# Editing a minibinder against a benzoate catabolism regulator

The target is the anaerobic benzoate catabolism transcriptional regulator from Roseobacteraceae, possibly a single domain of it.

Target sequence: MTSIKRLRKLKGWNQTTLAEASGLEQSTISKIERGWDGATIRSLSYIAEALEVPLYQLFVDDKELAELRLLEVFRTLPDERKQGWLDMARAVLDQHPPAEE

Starting binder: SNSEEDKERSIANMFSYMIIVGMMFPEYIKAKKNGASEEEIERLKKELLEDAEELKEEFRKNFPEDSPPIKSLEKFIEWVKSL

Predicted starting complex, target first:
């Protein structure tokens, strides 16, 4: 997650400092920053708390992660709820600007 | 001119809360299905609903009140409350 790396560097912190502040191991911080998909909400919440930002700011720069997570919800929902979820996800994703220069 | 920055922040907020709700919902459903304690299920449900309400606040900044995204989110919240 590139947002975590950016926010950490803005505080002048290395990964070890963030690990100590969040109560996580440095190897865990390194994996999460590189896009490890095994990160839990609890671990991410500890990181957001340490960085003094709302949890949602950890995801600001990662459209592909958002798309993957939204697909996982799709698979979990009953059929009658899938269209409503799609409508919400599509509305949010349509707000994202194109990646073109 | 900060109007463009406010729009980007609101869009990022929607993305982030949509992801957070999307991570919390399967976790809640798995806990119910696997027979987690009543306290754990209730805690997950409360956290999921709190995050869904934050998402609704961001939707209200970006979409008309009667629009499909807001109506769908309200139906999702009511459905989760009924579980």
């Amino acid at each position: 997650m590139t947002s975590i790396k950016r926010l950490r560097k803005l505080k002048g912190w290395n990964q070890t400092t963030l690990a100590e502040a969040s109560g996580l191991e440095q190897s865990t911080i390194s994996k999460i920053e590189r896009g490890w998909d095994g990160a839990t909400i609890r671990s991410l919440s500890y990181i957001a708390e340490a960085l003094e930002v709302p949890l949602y700011q950890l995801f600001v720069d990662d459209k592909e992660l958002a798309e993957l997570r939204l697909l996982e919800v799709f698979r979990t929902l009953p059929d009658e709820r899938k269209q409503g979820w799609l409508d919400m996800a599509r509305a949010v994703l349509d707000q994202h600007p194109p990646a073109e220069e | 001119s900060n109007s463009e920055e406010d729009k980007e922040r609101s869009i990022a907020n929607m993305f982030s809360y949509m992801i957070i709700v999307g991570m919390m919902f399967p976790e809640y459903i798995k806990a119910k299905k696997n027979g987690a304690s009543e306290e754990e299920i209730e805690r997950l449900k409360k956290e999921l609903l709190e995050d869904a309400e934050e998402l609704k606040e961001e939707f209200r900044k970006n979409f008309p009140e009667d629009s499909p995204p807001i109506k769908s989110l309200e139906k999702f919240i009511e459905w989760v409350k009924s579980l």

Every structure and binding outcome here comes from computation, not measurement.

## Y17->D and W79->D

Do the binder edits Y17->D and W79->D weaken or strengthen the predicted grip?

Prediction: They probably weaken it. Aromatic residues in the binder's first and third helices become small and charged. Neither version has a reliable pose, so contacts cannot explain the result. The starting design stays.

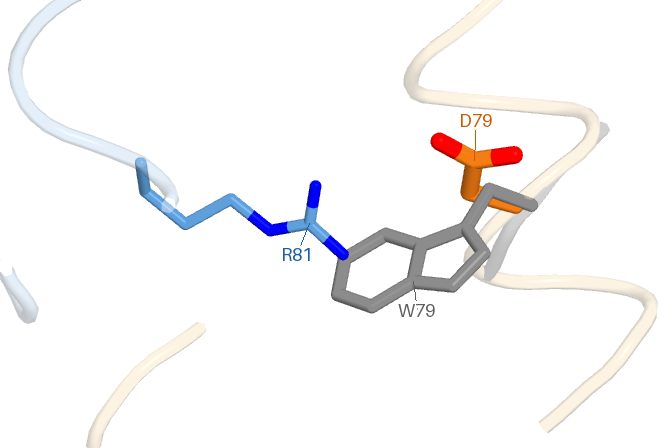
W79->D near target R81, with the old binder overlaid on the new pose, the old side chain gray, the new orange and the target blue. Each close-up shows one of several predicted models, with close polar atoms joined by dashes; some don't hold up in repeat predictions, and the text doesn't count them.

## S16->A, F59->W and L73->M

Is the mutant with S16->A, F59->W and L73->M expected to bind worse than the best design so far?

Prediction: Yes, worse. One edit falls in each binder helix, but placement on the target remains uncertain, leaving no contacts to interpret. The edits are dropped.

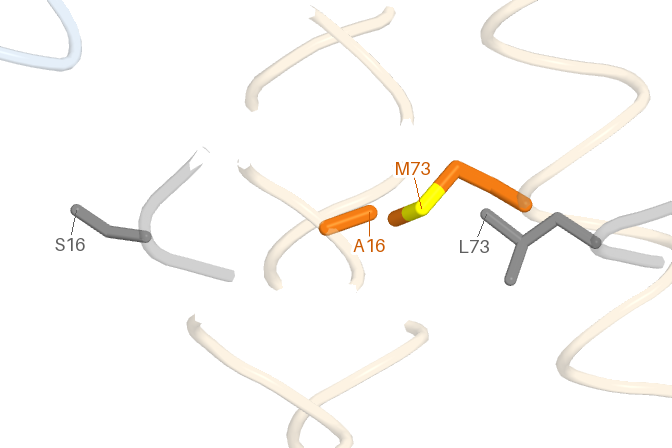
S16->A and L73->M, with the old binder overlaid on the new pose and no target residue near enough to draw.

## S1->H and L73->I

With S1->H and L73->I, does the modelled binder hold the target more tightly?

Prediction: Yes, far more tightly. A well-defined pose appears, with binder I73 in helix 3 against target M88, a natural hydrophobic pairing. Binder H1 finds no lasting partner, which suggests I73 matters more, though neither edit is tested alone. Both carry forward.

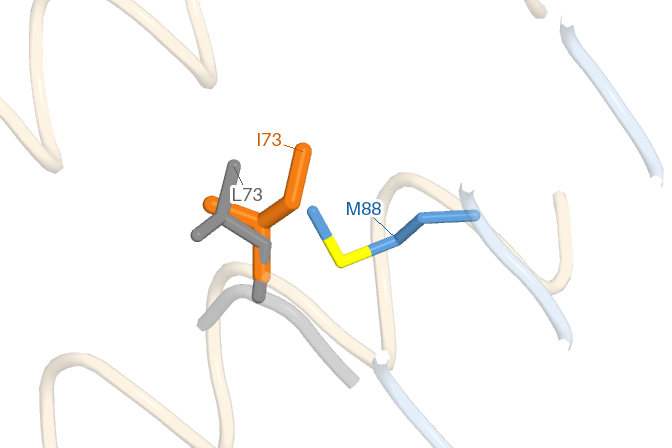
L73->I beside target M88, with the old binder overlaid on the new pose.

## S16->Y, S72->K and K75->Y

How does the mutant with S16->Y, S72->K and K75->Y fare against the best design so far?

Prediction: It fares far worse, losing the defined pose. Beforehand, binder S16 sits against target L55, binder S72 against target G84, and binder K75 just grazes target R81. Larger residues may not fit where the serines lie. The edits are discarded.

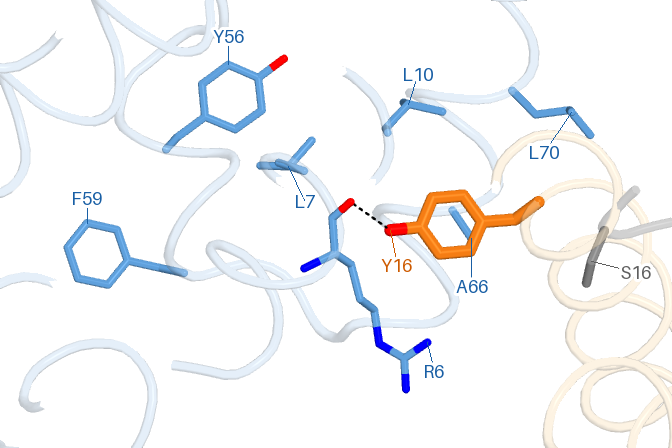
S16->Y among target residues including Y56, F59, A66 and L70.

## I19->N, E47->G and P69->Q

Suppose only gains in predicted binding are worth keeping. Do I19->N, E47->G and P69->Q qualify?

Prediction: They don't; binding falls sharply. No dependable pose remains. Binder I19 originally meets target F59, and binder P69 meets target M88 and A91, greasy surfaces that polar amides probably suit poorly. Binder E47 only brushes target T40, but glycine could loosen helix 2.

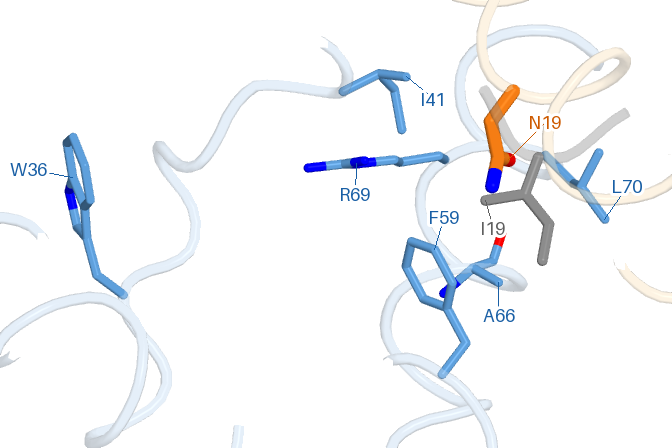
I19->N near target W36, F59 and L70.

## I11->A, F15->M and F63->S

Do I11->A, F15->M and F63->S improve predicted binding?

Prediction: No, they are a large regression. The pose again becomes uncertain. The original residues cover the target's last helix and its end: binder I11 against target V92 and H96, binder F15 against target V92, and the binder's loop residue F63 against target A91 and Q95. Together the edits may strip away too much nonpolar surface.

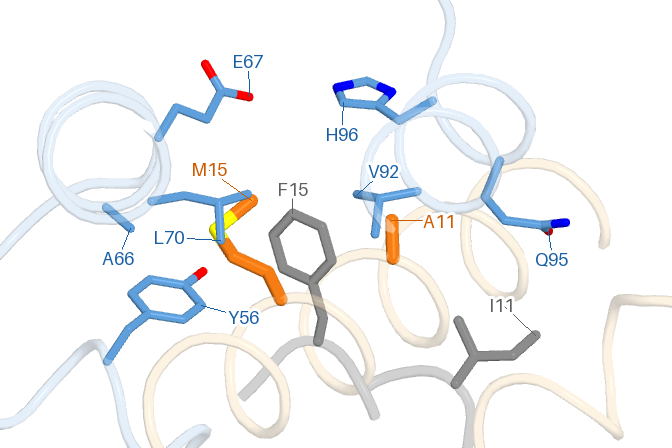
F15->M and I11->A near target L70, V92, Q95 and H96.

## N13->Q and P26->V

Do N13->Q and P26->V loosen or tighten the modelled grip?

Prediction: They tighten it. In helix 1, binder P26 touches target V73, while valine also reaches target E72 and T76. Binder I29 and M24 gain target T76 and T40, respectively. Removing proline may let the helix settle closer. Position 13 has no stable partner either way. Both edits are kept.

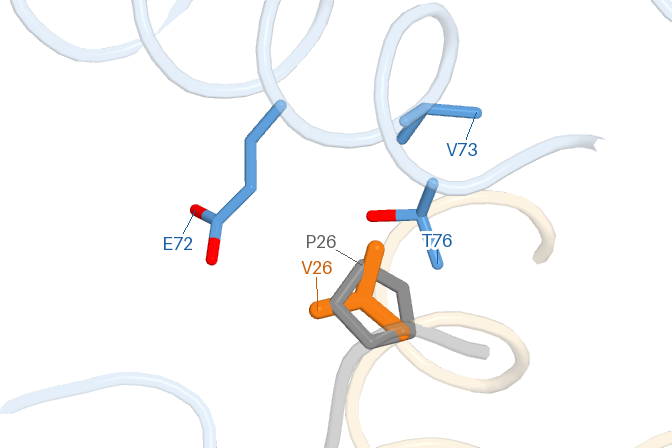
P26->V beside target E72, V73 and T76.

## Q13->D and F59->H

Is the mutant with Q13->D and F59->H predicted to bind worse?

Prediction: Yes, far worse. Binder F59 in helix 2 spans target M88 and V92, but histidine keeps only V92, and binder F15 loses target V92 and L93. The smaller, polar ring probably disturbs this hydrophobic cluster, although binder D13 also brings a charge near target L55. Neither edit stays.

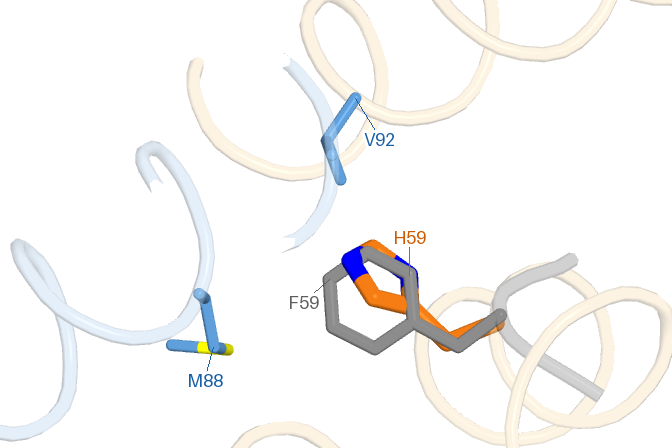
F59->H beside target M88 and V92.

## M23->G and P69->I

Do M23->G and P69->I give tighter predicted binding?

Prediction: No, about as tight. Binder M23 rests against target W36 and R69, whereas glycine only skims target D37 and V73. Binder I69 extends proline's contact with target A91 to D87 and M88. Gains and losses may cancel, and the best design so far stands.

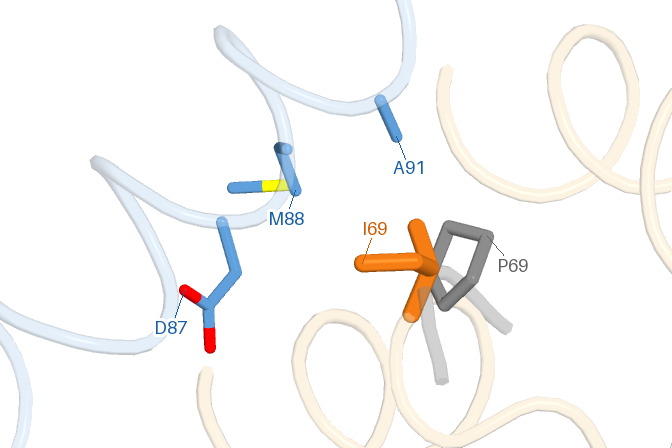
P69->I beside target D87, M88 and A91.

## S72->T and F76->L

How does the mutant with S72->T and F76->L compare in the model?

Prediction: It fares worse. Binder T72 keeps serine's partners, target G84 and M88. Binder F76, however, lies against target W85, and leucine meets target R81 instead. Losing that aromatic pairing is a plausible cause. Both edits are dropped.

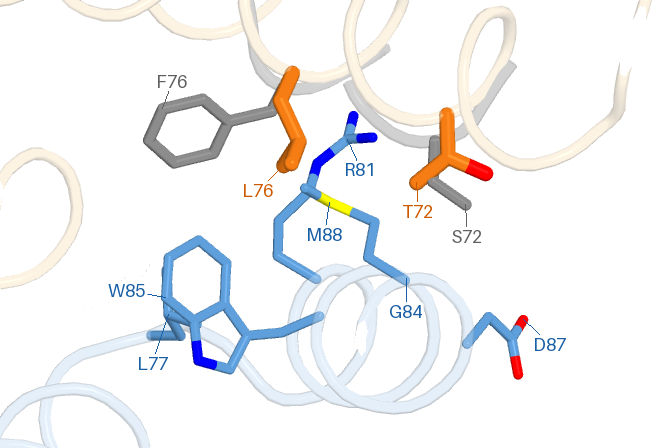
S72->T and F76->L near target R81, G84, W85 and M88.

## F15->L and I19->V

If only stronger predicted binding earns a place, do F15->L and I19->V qualify?

Prediction: They don't; binding goes down. Binder L15 keeps target V92 and L93 but gives up A89. Binder I19 reaches target W36, F59 and L70, while valine retains only W36, perhaps being too short to span them.

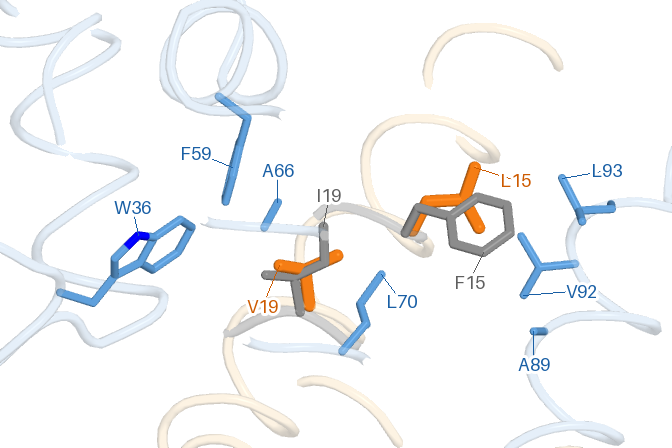
I19->V and F15->L near target W36, F59, L70, V92 and L93.

## S16->W, M18->L and P69->W

Are S16->W, M18->L and P69->W a predicted improvement?

Prediction: No, a regression. Binder L18 preserves methionine's contacts with target W85, M88 and A89. Binder W16 trades target L55 for Y56 and A66, and binder W69 adds target D87. Yet binder K7, I11 and A12 each lose a partner, suggesting that the bulky rings displace helix 1.

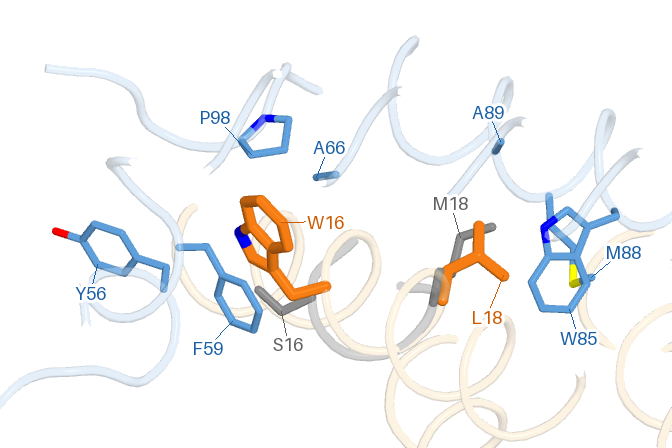
M18->L and S16->W near target Y56, F59, W85 and M88.

## F63->I and I73->L

Do F63->I and I73->L weaken or strengthen the computed grip?

Prediction: They weaken it. Binder F63 covers target A91, V92 and Q95, but isoleucine hardly reaches A91. Binder L73 still meets target M88. The missing ring is the more visible loss, though reverting position 73 may contribute. Neither edit is kept.

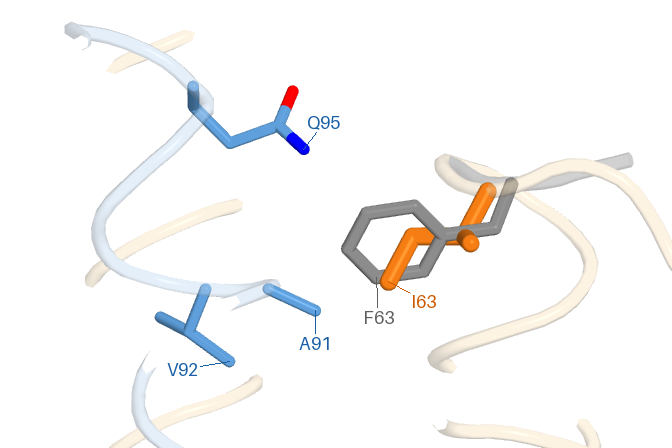
F63->I near target A91, V92 and Q95.

## F15->L, E27->Q and E54->L

Is the mutant with F15->L, E27->Q and E54->L expected to bind worse?

Prediction: No, it binds better. Binder Q27 and L54 settle against target W36 and I41, respectively, which the glutamates only graze. Uncharged side chains probably suit these nonpolar partners. Binder L15 again loses target A89, so its presence here hints that I19->V caused the earlier setback. All three edits carry forward.

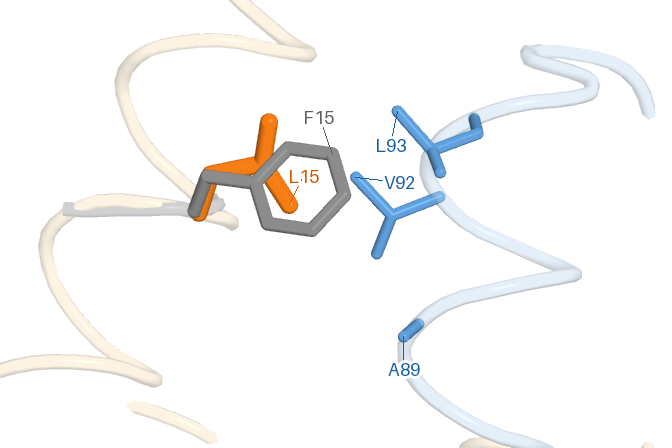
F15->L near target A89, V92 and L93.

## S16->M and D51->M

With S16->M and D51->M, is the modelled hold tighter?

Prediction: No, far less tight. Binder D51 in helix 2 hydrogen-bonds to the backbone of target I41, a bond methionine loses. Binder M16 shifts from target L55 and F59 to Y56 and V60, and binder Y17 loses target I41 and L55. A lost polar anchor and crowding could both contribute. The edits are dropped.

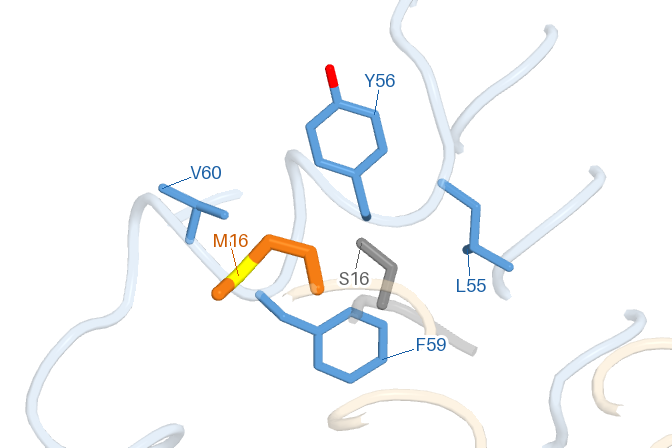
S16->M near target L55, Y56, F59 and V60.

## I19->L and E50->D

How does the mutant with I19->L and E50->D fare in the model?

Prediction: It fares better. Binder L19 keeps target L70 and exchanges W36 for F59, perhaps fitting better because it branches farther from the backbone. Binder Q27 also leaves target W36, hydrogen-bonding to the backbone of target G38. Position 50 has no consistent partner before or after. Both edits are kept.

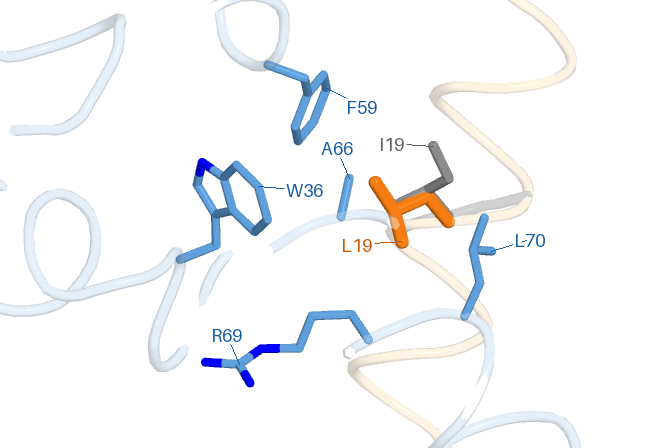
I19->L near target W36, F59 and L70.

## R9->E, A12->P and P68->I

With room only for predicted gains, do R9->E, A12->P and P68->I qualify?

Prediction: They don't; binding is flat. Binder position 9 stays free of the target, and binder P12 meets target Y56 as alanine does. Binder I68 gains target D87, but binder I11 and P69 lose target V92 and M88, possibly offsetting it.

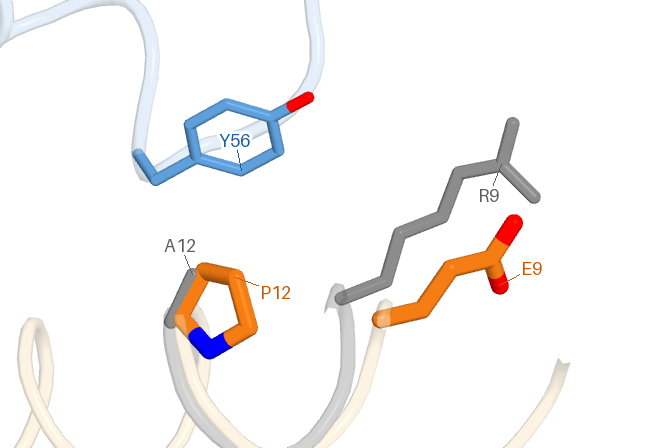
A12->P and R9->E, with target Y56.

## G22->I and K75->Q

Do G22->I and K75->Q represent a predicted improvement?

Prediction: No, a large regression. Binder I22 presses against target V73 and W85, which glycine only approaches, and binder Q75 forms a backbone hydrogen bond with target R81. However, binder L19 loses target L70, binder V26 loses target T76, and binder Q27 loses its hydrogen bond. Isoleucine may wedge the helices apart.

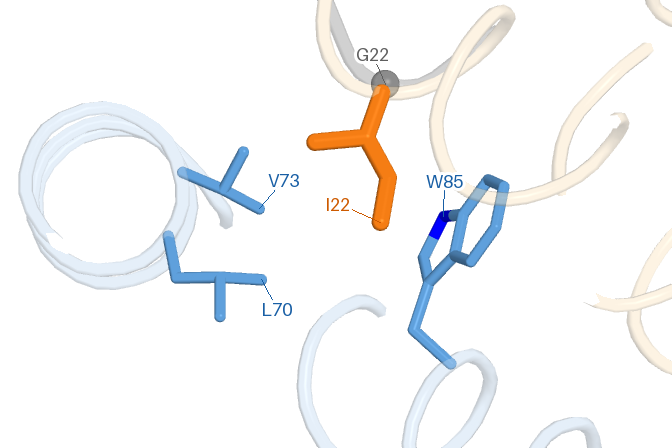
G22->I near target L70, V73 and W85.

## L19->M and P69->Y

Do L19->M and P69->Y weaken or strengthen the predicted grip?

Prediction: They weaken it. Binder M19 keeps target F59 and L70, and binder Y69 adds target D87 to M88 and A91. These contacts don't explain the decline, but elsewhere binder V21 loses target W85 and binder Q27 loses its hydrogen bond. Neither edit stays.

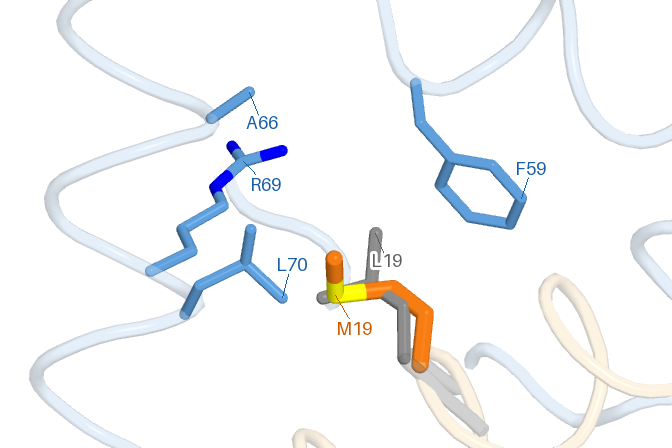
L19->M near target F59, A66, R69 and L70.

## The final design

The best design overall carries S1->H, N13->Q, F15->L, I19->L, P26->V, E27->Q, E50->D, E54->L and L73->I. It is predicted to bind far better than the start, with a well-defined interface.

Final sequence: HNSEEDKERSIAQMLSYMLIVGMMFVQYIKAKKNGASEEEIERLKKELLDDAELLKEEFRKNFPEDSPPIKSIEKFIEWVKSL

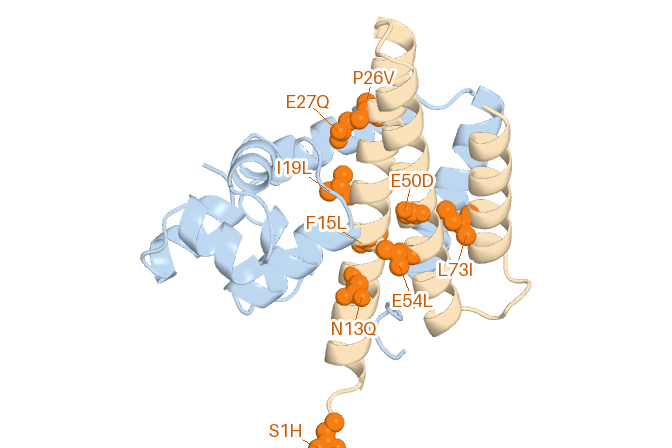
The final complex, with the target pale blue, the binder pale orange and side chains changed from the start as orange spheres.

## What this target wants

The predictions favor a largely hydrophobic interface led by binder helix 1, although grouped edits leave each position's share an inference. Binder I11, M14, L15 and M18 cover the target helix bearing W85, M88 and V92. Binder Y17 and I20 meet target I41, leucine suits position 19 against target F59 and L70, and valine suits position 26 against target V73 and T76.

Beyond that helix, the models favor phenylalanine at binder positions 59, 63 and 76, isoleucine at 73 against target M88, and leucine at 54 against target I41. Polar support comes from binder D51 and Q27, which hydrogen-bond to the backbone of target I41 and G38, and from a salt bridge between binder K30 and target E72.

The predictions favor keeping binder S16, G22 and S72 small. They argue against polar or shorter residues at position 19, large rings at 69, and removing D51 or the interface aromatics at 59, 63 and 76. An added contact offers little when it seems to push its neighbors off the target.